# A nanobody against a LexA repressor DNA-binding domain-containing protein

The starting design is a 118-residue nanobody that meets its target, a LexA repressor DNA-binding domain-containing protein, with all three CDR loops and part of its framework. Every structure and outcome here is computed, so treat them as plausible predictions that no experiment has checked.

The target, possibly one domain of the full protein: MDINYKIIDTQRIIDYITSFPKGVSVEEIIQNSGADKLRVYPALFELEQSGFLEVLKREELGAPIMVRKRIH

The starting nanobody: QVQLVESGGGLVQAGGSLRLSCAASRSDVTVLLMGWYRQAPGKQRELVADIQGSGRANYADSVKGRFTIARDNAKNTAYLQMNSLKPEDTAVYYCNAVVLLGRVLDLWGQGTQVTVSS

The two are predicted to dock like this:
């Protein structure tokens, strides 16, 4: 079985976000999702671009602080 | 291009059962999440159930014990078995899937009407 760490980490982040429909902090995702911390921000960017999540709060320089699954 | 193919739904008397299906139109995607949301007239769309790529399922409290979600990974298909249906379950049910096909895609179906008569 091939292991693709992008798939695994993206799945862990999705799973964590969907468990908390009101929203979660990026710090919680880093600490609790099981995803590699260096892959969290790139994965969140890709998930935002896909329409999966929306950013509820950002730092001054634009990095997300809180996110939740977008429901259309 | 990837689309979700939805089936099932319809009109059923209270206490009855329905089974919804949702399949990705391509077999070469990796499915990370599949599930259903529902929306009744005048209400916000709400999660009903989802199933993770790992096989772990989550359910809304209102459907626990009555609905079961399962997936067939070989067919990239999820099934929602809806038992003991109540008039309150009446809604349009939308399939949602998150897949990888080069990049992440968040796909939504067109919706299937479920009507439960008393």
């Amino acid at each position: 079985m091939d292991i693709n760490y992008k798939i695994i980490d993206t799945q862990r982040i999705i799973d964590y976000i969907t468990s908390f429909p009101k929203g979660v902090s990026v710090e919680e995702i880093i600490q609790n999702s099981g995803a590699d911390k260096l892959r969290v921000y790139p994965a969140l960017f890709e998930l935002e671009q896909s329409g999966f999540l929306e950013v509820l709060k950002r730092e001054e320089l634009g990095a997300p602080i809180m996110v939740r699954k977008r429901i259309h | 291009q990837v689309q979700l193919v939805e089936s099932g739904g319809g009109l059923v008397q209270a206490g009855g059962s329905l089974r919804l299906s949702c399949a990705a139109s391509r077999s070469d995607v990796t499915v990370l999440l599949m599930g259903w949301y529902r929306q009744a007239p005048g209400k916000q769309r709400e999660l009903v159930a989802d199933i993770q790529g790992s096989g772990r399922a989550n359910y809304a409290d209102s459907v626990k014990g009555r609905f079961t979600i399962a997936r067939d990974n070989a067919k990239n298909t999820a099934y929602l078995q809806m038992n003991s249906l109540k008039p309150e379950d009446t809604a349009v049910y939308y399939c949602n899937a998150v897949v990888l096909l080069g990049r992440v895609l968040d796909l939504w179906g067109q919706g299937t009407q479920v009507t439960v008569s008393s």

Numbering is sequential along each chain and follows no antibody scheme. CDR1 lies against a target helix, with T30 on the target's I7, L32 on T10, Q11 and I14, and L33 on I14. Further along, Q52 of CDR2 rests on the target's D15.

In CDR3, L100 touches the target's I7, V98 spans its I14 and F52, and V104 meets a second helix at E46, L47 and S50. The binder's D106 covers the target's S50, G51 and F52, while N96 hydrogen-bonds to its K69. Framework residues Y37, R45 and W108 gather around the target's K69, I71 and H72.

## The two helices

What happens with L33G, which removes the CDR1 side chain resting on the target's I14? Predicted binding improves, and this mutant becomes the working design. G33 makes no lasting contact, but its neighbours adjust. The binder's L32 reaches the target's I7, N58 hydrogen-bonds to D15, and D50 comes near that same acid. Meanwhile L100 leaves the target's I7 and V104 leaves L47. Removing bulk may let the loops settle differently against the helix.

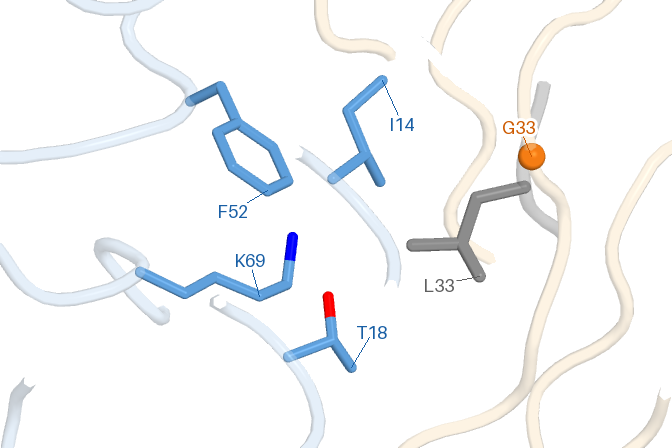
L33G beside target I14, T18, F52 and K69, with the old side chain in gray, the new residue in orange and the target's residues in blue. These views use one predicted model apiece and draw its polar contacts as dashes; the discussion ignores those that don't recur across predictions.

In CDR3, V104 now sits against the target's E46 and S50. How does V104I compare with the working design? It is predicted to bind far more weakly, and no reliable bound arrangement emerges. Isoleucine is only one carbon larger than valine, which suggests there is very little spare room against this helix.

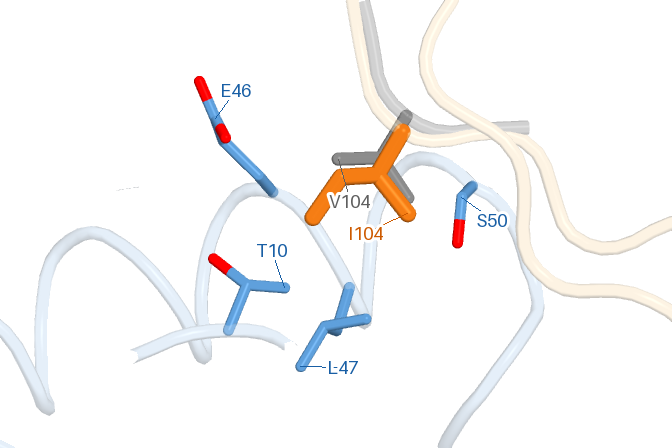
V104I laid onto the earlier design's pose, with target T10, E46, L47 and S50.

The binder's Q52 leans on the target's D15 and hydrogen-bonds to it. What does Q52E do? It boosts predicted binding, making L33G+Q52E the working design. E52 stays against D15, and the backbone of the binder's G53 gains a hydrogen bond to that aspartate as N58 loses one. Neighbouring acids should repel, so the side chain's own contacts don't explain the gain. The new backbone bond may outweigh the cost.

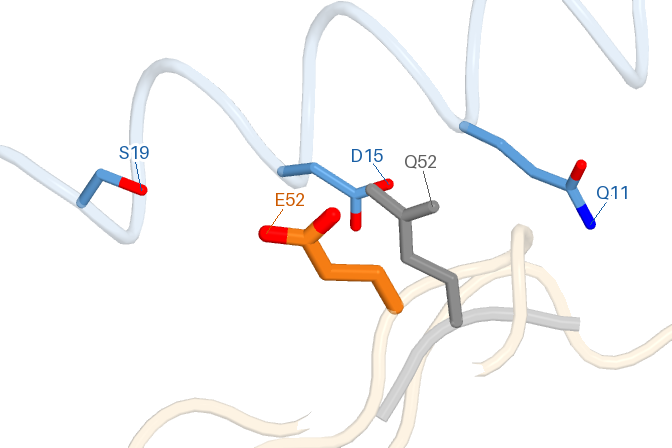
Q52E with target Q11, D15 and S19.

What is the effect of L105Q, at a CDR3 leucine that only grazes the target's S50? Predicted binding drops sharply. Q105 finds no stable partner, the binder's L32 loses the target's I7 and T10, and D106 loses G51. Such scattered losses suggest that the leucine supports the shape of the binding surface.

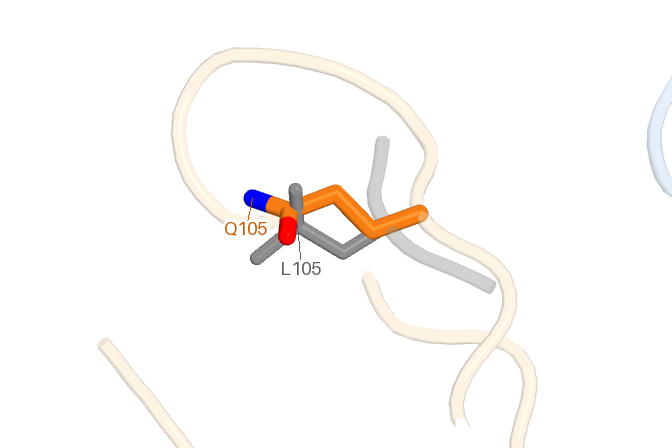
L105Q, with the old binder laid onto the new pose and no target residue near enough to draw.

In CDR1, L32 nestles among the target's I7, T10, Q11 and I14. How does the L32F mutant bind? Far more weakly than the working design, according to the prediction. The ring touches the same residues, but the binder's T30 comes off I7, while E52 gains a hydrogen bond to the target's S19. The site probably selects for shape as well as hydrophobicity.

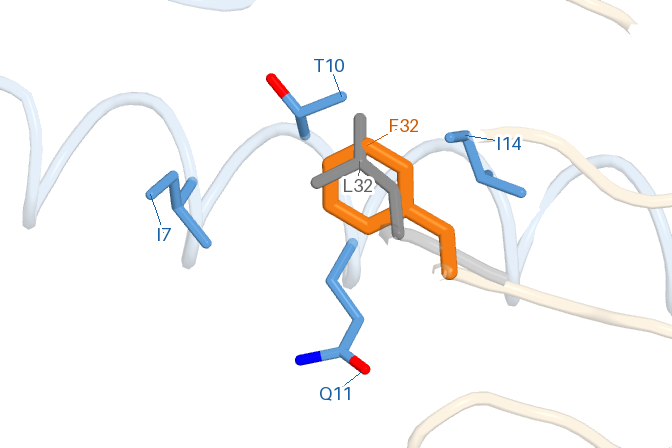
L32F with target I7, T10, Q11 and I14.

## The polar edge and the hydrophobic centre

How does E52M, replacing the binder's acid pressed against the target's D15, change binding? It erodes predicted binding. M52 touches the target's I14 and D15. The binder also gains salt bridges from R56 to D15 and from D106 to K69, plus a hydrogen bond from N58 to D15, but G53 loses its backbone bond. That bond, or a polar side chain at this edge, may be worth more than the added contacts.

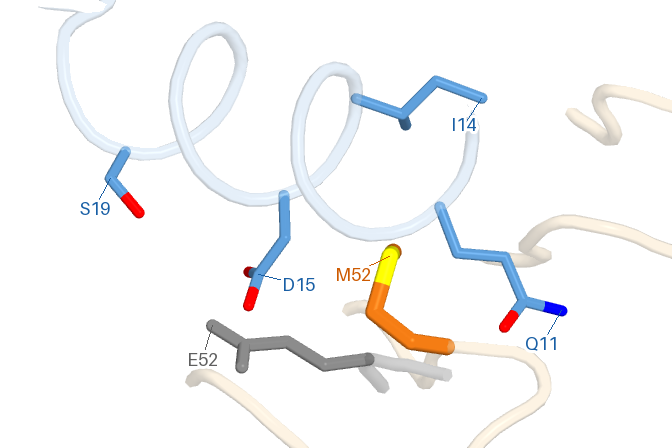
E52M with target Q11, I14, D15 and S19.

Does L32E, which puts an acid where the binder's leucine meets the target's I7, T10, Q11 and I14, help or hurt? It hurts badly: predicted binding falls, and the nanobody can't be placed with confidence. The likely cause is the cost of stripping water from a charge to set it between isoleucines.

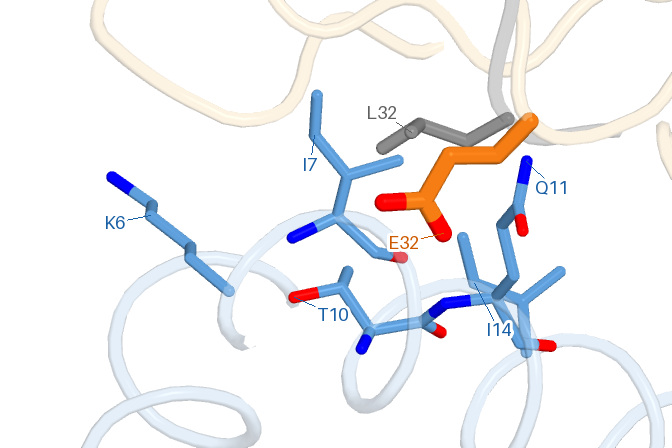
L32E laid onto the earlier design's pose, with target K6, I7, T10, Q11 and I14.

How does V104F fare, with a ring replacing the binder's valine on the target's E46 and S50? It is expected to bind much more weakly than the working design, and its position on the target is uncertain. Together with V104I, this points to a site too tight for larger side chains.

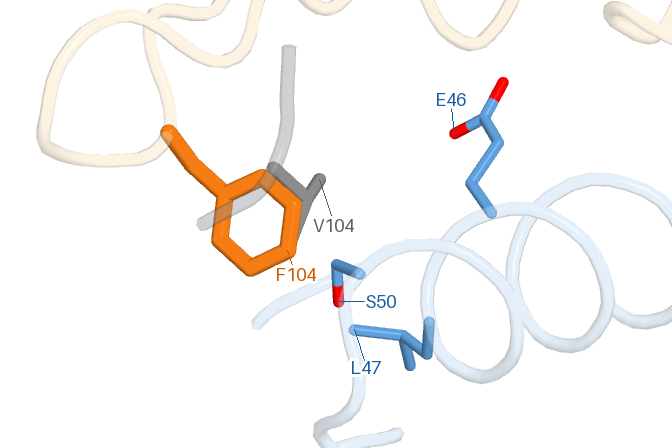
V104F with target E46, L47 and S50.

G102 in CDR3 has no consistent contact with the target. What does G102T do? It severely erodes predicted binding. Threonine makes no regular contact either, so the contacts offer no explanation. Glycine allows backbone angles that threonine resists, and the loop may need them.

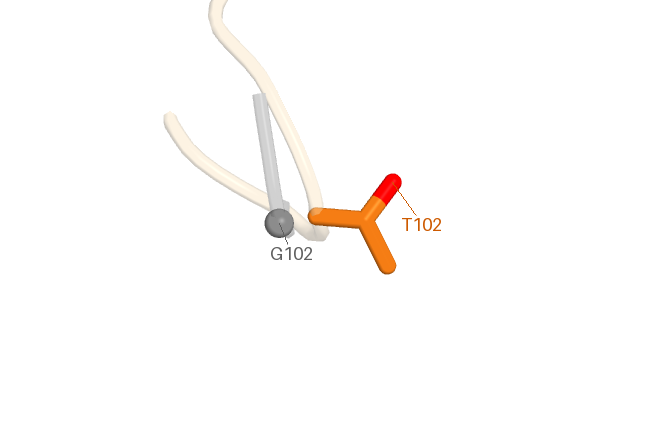
G102T, with no target residue close enough to show.

Is V98F better or worse, given that this CDR3 valine bridges the target's I14 and F52? Far worse: computed binding drops, leaving no trustworthy pose. Valine probably fits a small hydrophobic space, where a ring would hold the two proteins apart.

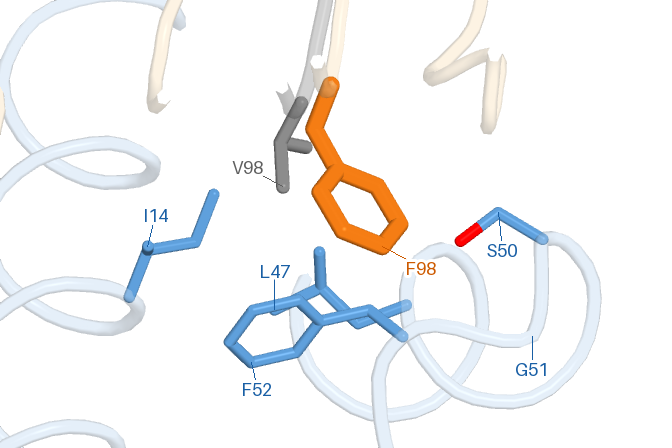
V98F with target I14, L47, S50, G51 and F52.

## CDR2 beside the target's D15

The working design is still L33G+Q52E, with E52 against the target's D15. How does E52Y compare? It is modelled to bind far more weakly. The tyrosine lies on the target's I14, T18 and F52. The binder's S54 gains a backbone hydrogen bond to D15 and V104 regains L47, but L32 loses I7, V98 loses I14 and W108 loses I71. The ring seems to intrude on the hydrophobic centre and disturb the packing already there.

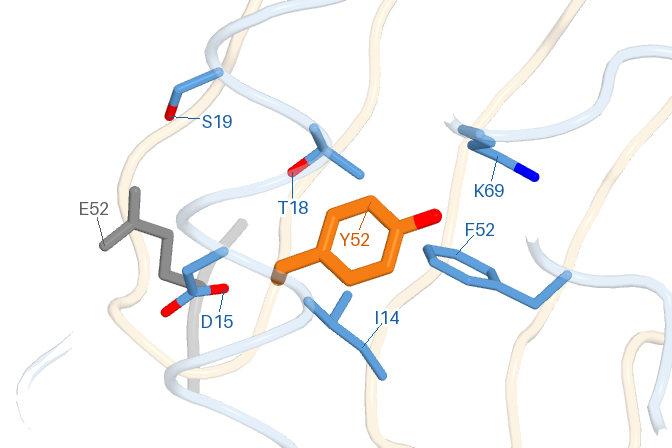
E52Y with target I14, D15, T18, S19, F52 and K69.

What does E52R do, reversing the charge that the binder holds against the target's D15? It strengthens predicted binding, and the working design becomes L33G+Q52R. R52 lies along D15 and hydrogen-bonds to the target's S19, while the binder's L32 gives up T10. Arginine plausibly helps by removing a repulsion and reaching a polar partner one helical turn away, although no salt bridge appears.

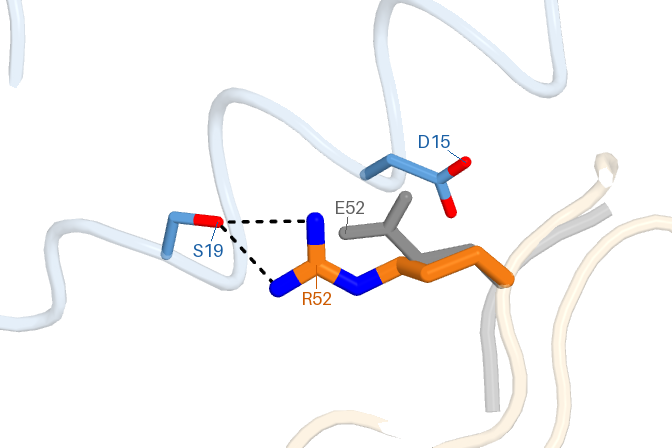
E52R with target D15 and S19.

Is R52L an improvement or a setback, replacing the binder's arginine that spans the target's D15 and S19? A large setback for predicted binding. Leucine still touches D15, but the bond to S19 goes, as does the backbone bond from the binder's G53. A salt bridge from the binder's R56 to D15 and the return of L32 to T10 don't compensate. As with methionine, a nonpolar side chain appears ill suited to this polar stretch of helix.

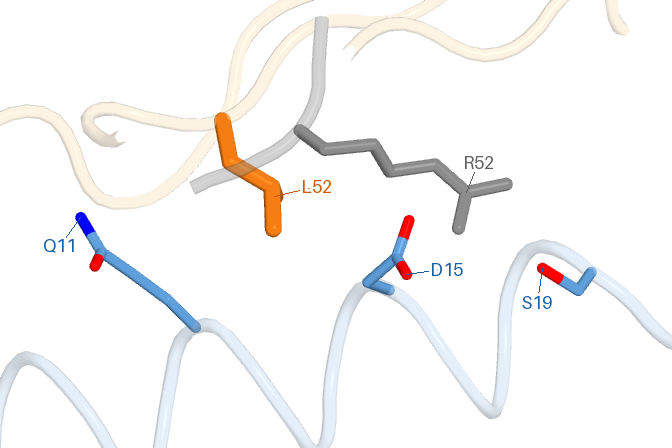
R52L with target Q11, D15 and S19.

## From the target's loop back to its helix

D106 in CDR3 covers the target's S50, G51 and F52, where a helix gives way to a loop. How does the D106I mutant bind? Much more weakly than the working design in the prediction, with no dependable placement. A small polar residue may suit the backbone exposed at a helix end better than a branched hydrocarbon does, and the target's nearby K69 may favor an acid.

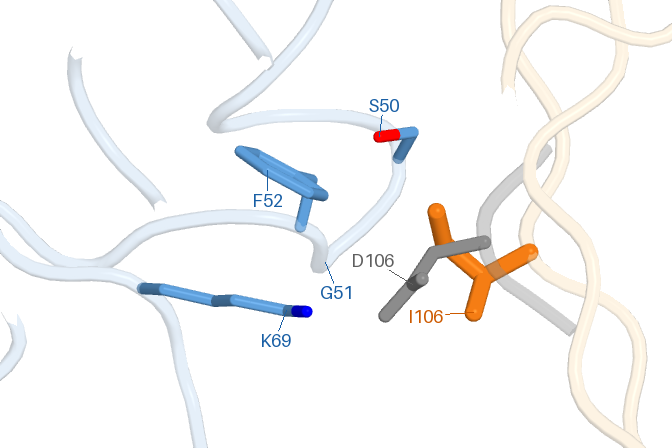
D106I with target S50, G51, F52 and K69.

The binder's G53 hydrogen-bonds through its backbone to the target's D15. What does G53M do? It sharply weakens predicted binding. M53 reaches the target's I7 and Q11, but the backbone bond disappears. The binder's L32 trades Q11 for T10, D50 moves away from D15, D106 loses S50, and W108 gains a hydrogen bond to H72. A side chain here probably stops CDR2 from approaching the helix closely.

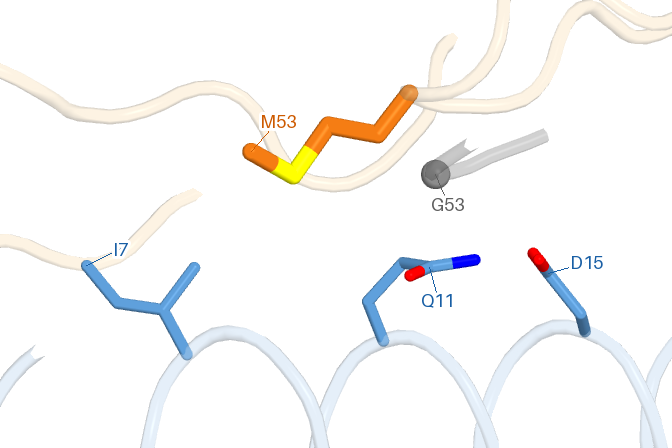
G53M with target I7, Q11 and D15.

How does G53F fare, putting a ring on that same glycine bonded to the target's D15? Far worse than the working design: modelled binding drops. F53 rests on the target's Q11 and the binder's L32 regains T10, but the backbone bond is again missing. Both mutants suggest that this bond is worth more than extra packing.

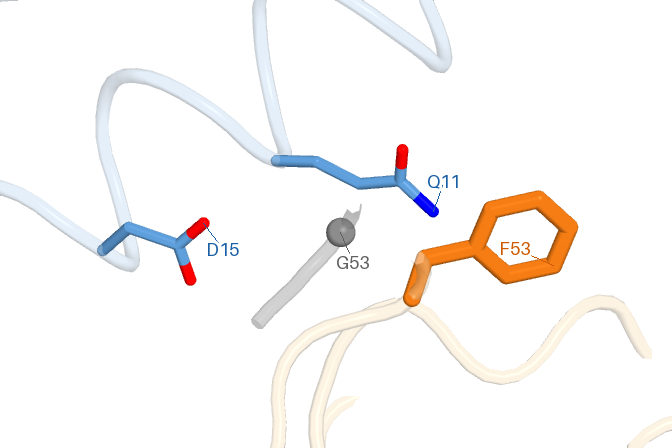
G53F with target Q11 and D15.

The binder's L32 now touches the target's I7, Q11 and I14. How does L32A compare with the working design? It is predicted to bind far less tightly. Alanine keeps Q11 and I14 but loses I7. The binder's D50 draws away from D15 and G53 loses its bond there, while L100 finds the target's T10 and V104 slips from E46 to L47. With larger, charged and smaller replacements all disfavored, leucine seems to match this site in both size and chemistry.

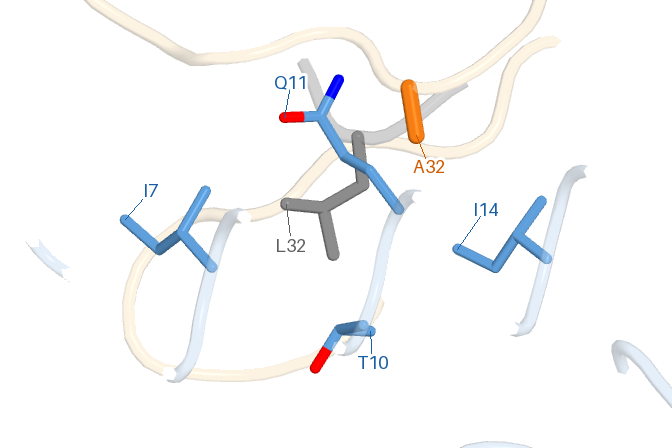
L32A with target I7, T10, Q11 and I14.

The binder's D50 sits near the like charge of the target's D15. What does D50N do? It leaves predicted binding about as it is, so the working design keeps D50. N50 only brushes the target's T18. Neutralizing the acid brings no clear gain, which suggests that the repulsion costs little.

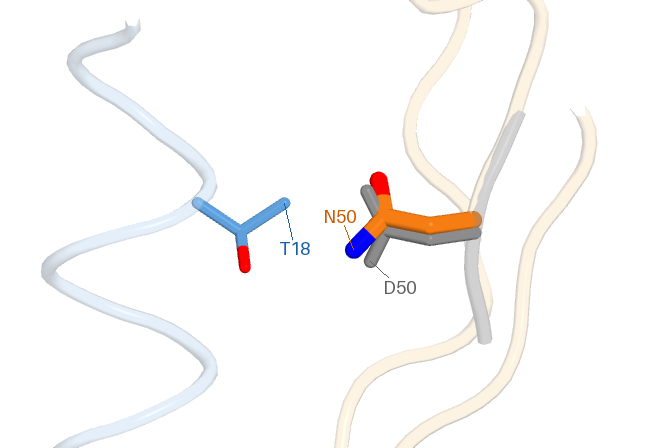
D50N with target T18.

## The whole interface

The best design is L33G+Q52R, predicted to bind far better than the starting nanobody, with a confidently modelled interface.

Its sequence: QVQLVESGGGLVQAGGSLRLSCAASRSDVTVLGMGWYRQAPGKQRELVADIRGSGRANYADSVKGRFTIARDNAKNTAYLQMNSLKPEDTAVYYCNAVVLLGRVLDLWGQGTQVTVSS

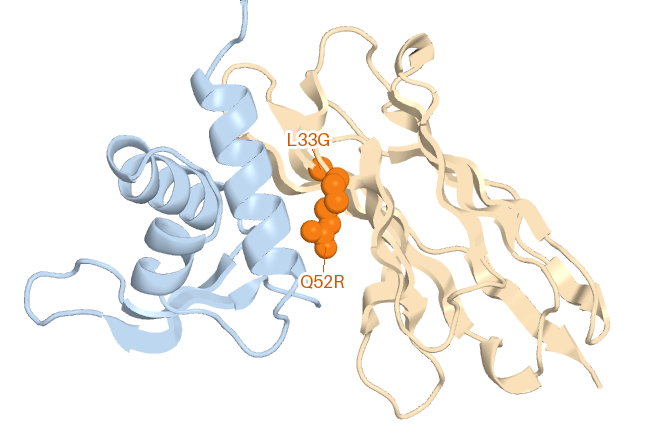
The final complex, with the target in pale blue, the binder in pale orange and the changes L33G and Q52R as orange spheres.

The predictions favor closely fitted aliphatic side chains at the centre of the binder: L32 on the target's I7, Q11 and I14, V98 on its I14 and F52, and V104 on its E46 and S50. They disfavor enlarging any of these, or shrinking or charging L32. At binder position 33, they prefer glycine to leucine.

Facing the target's D15 and S19, they favor a long, flexible, polar residue at binder position 52, with arginine the best of those tried, and disfavor methionine, leucine and tyrosine. Beside it, they favor G53 over bulky replacements, probably because its backbone can bond to D15.

They also favor keeping the binder's D106 against the target's loop, and keeping G102 and L105 despite their scant contact. The binder's Y37, R45, N96 and W108 hold the target's K69, I71 and H72, though no mutant tests them. Above all, the predictions argue against adding bulk just to gain contacts, since this target appears to reward a close fit.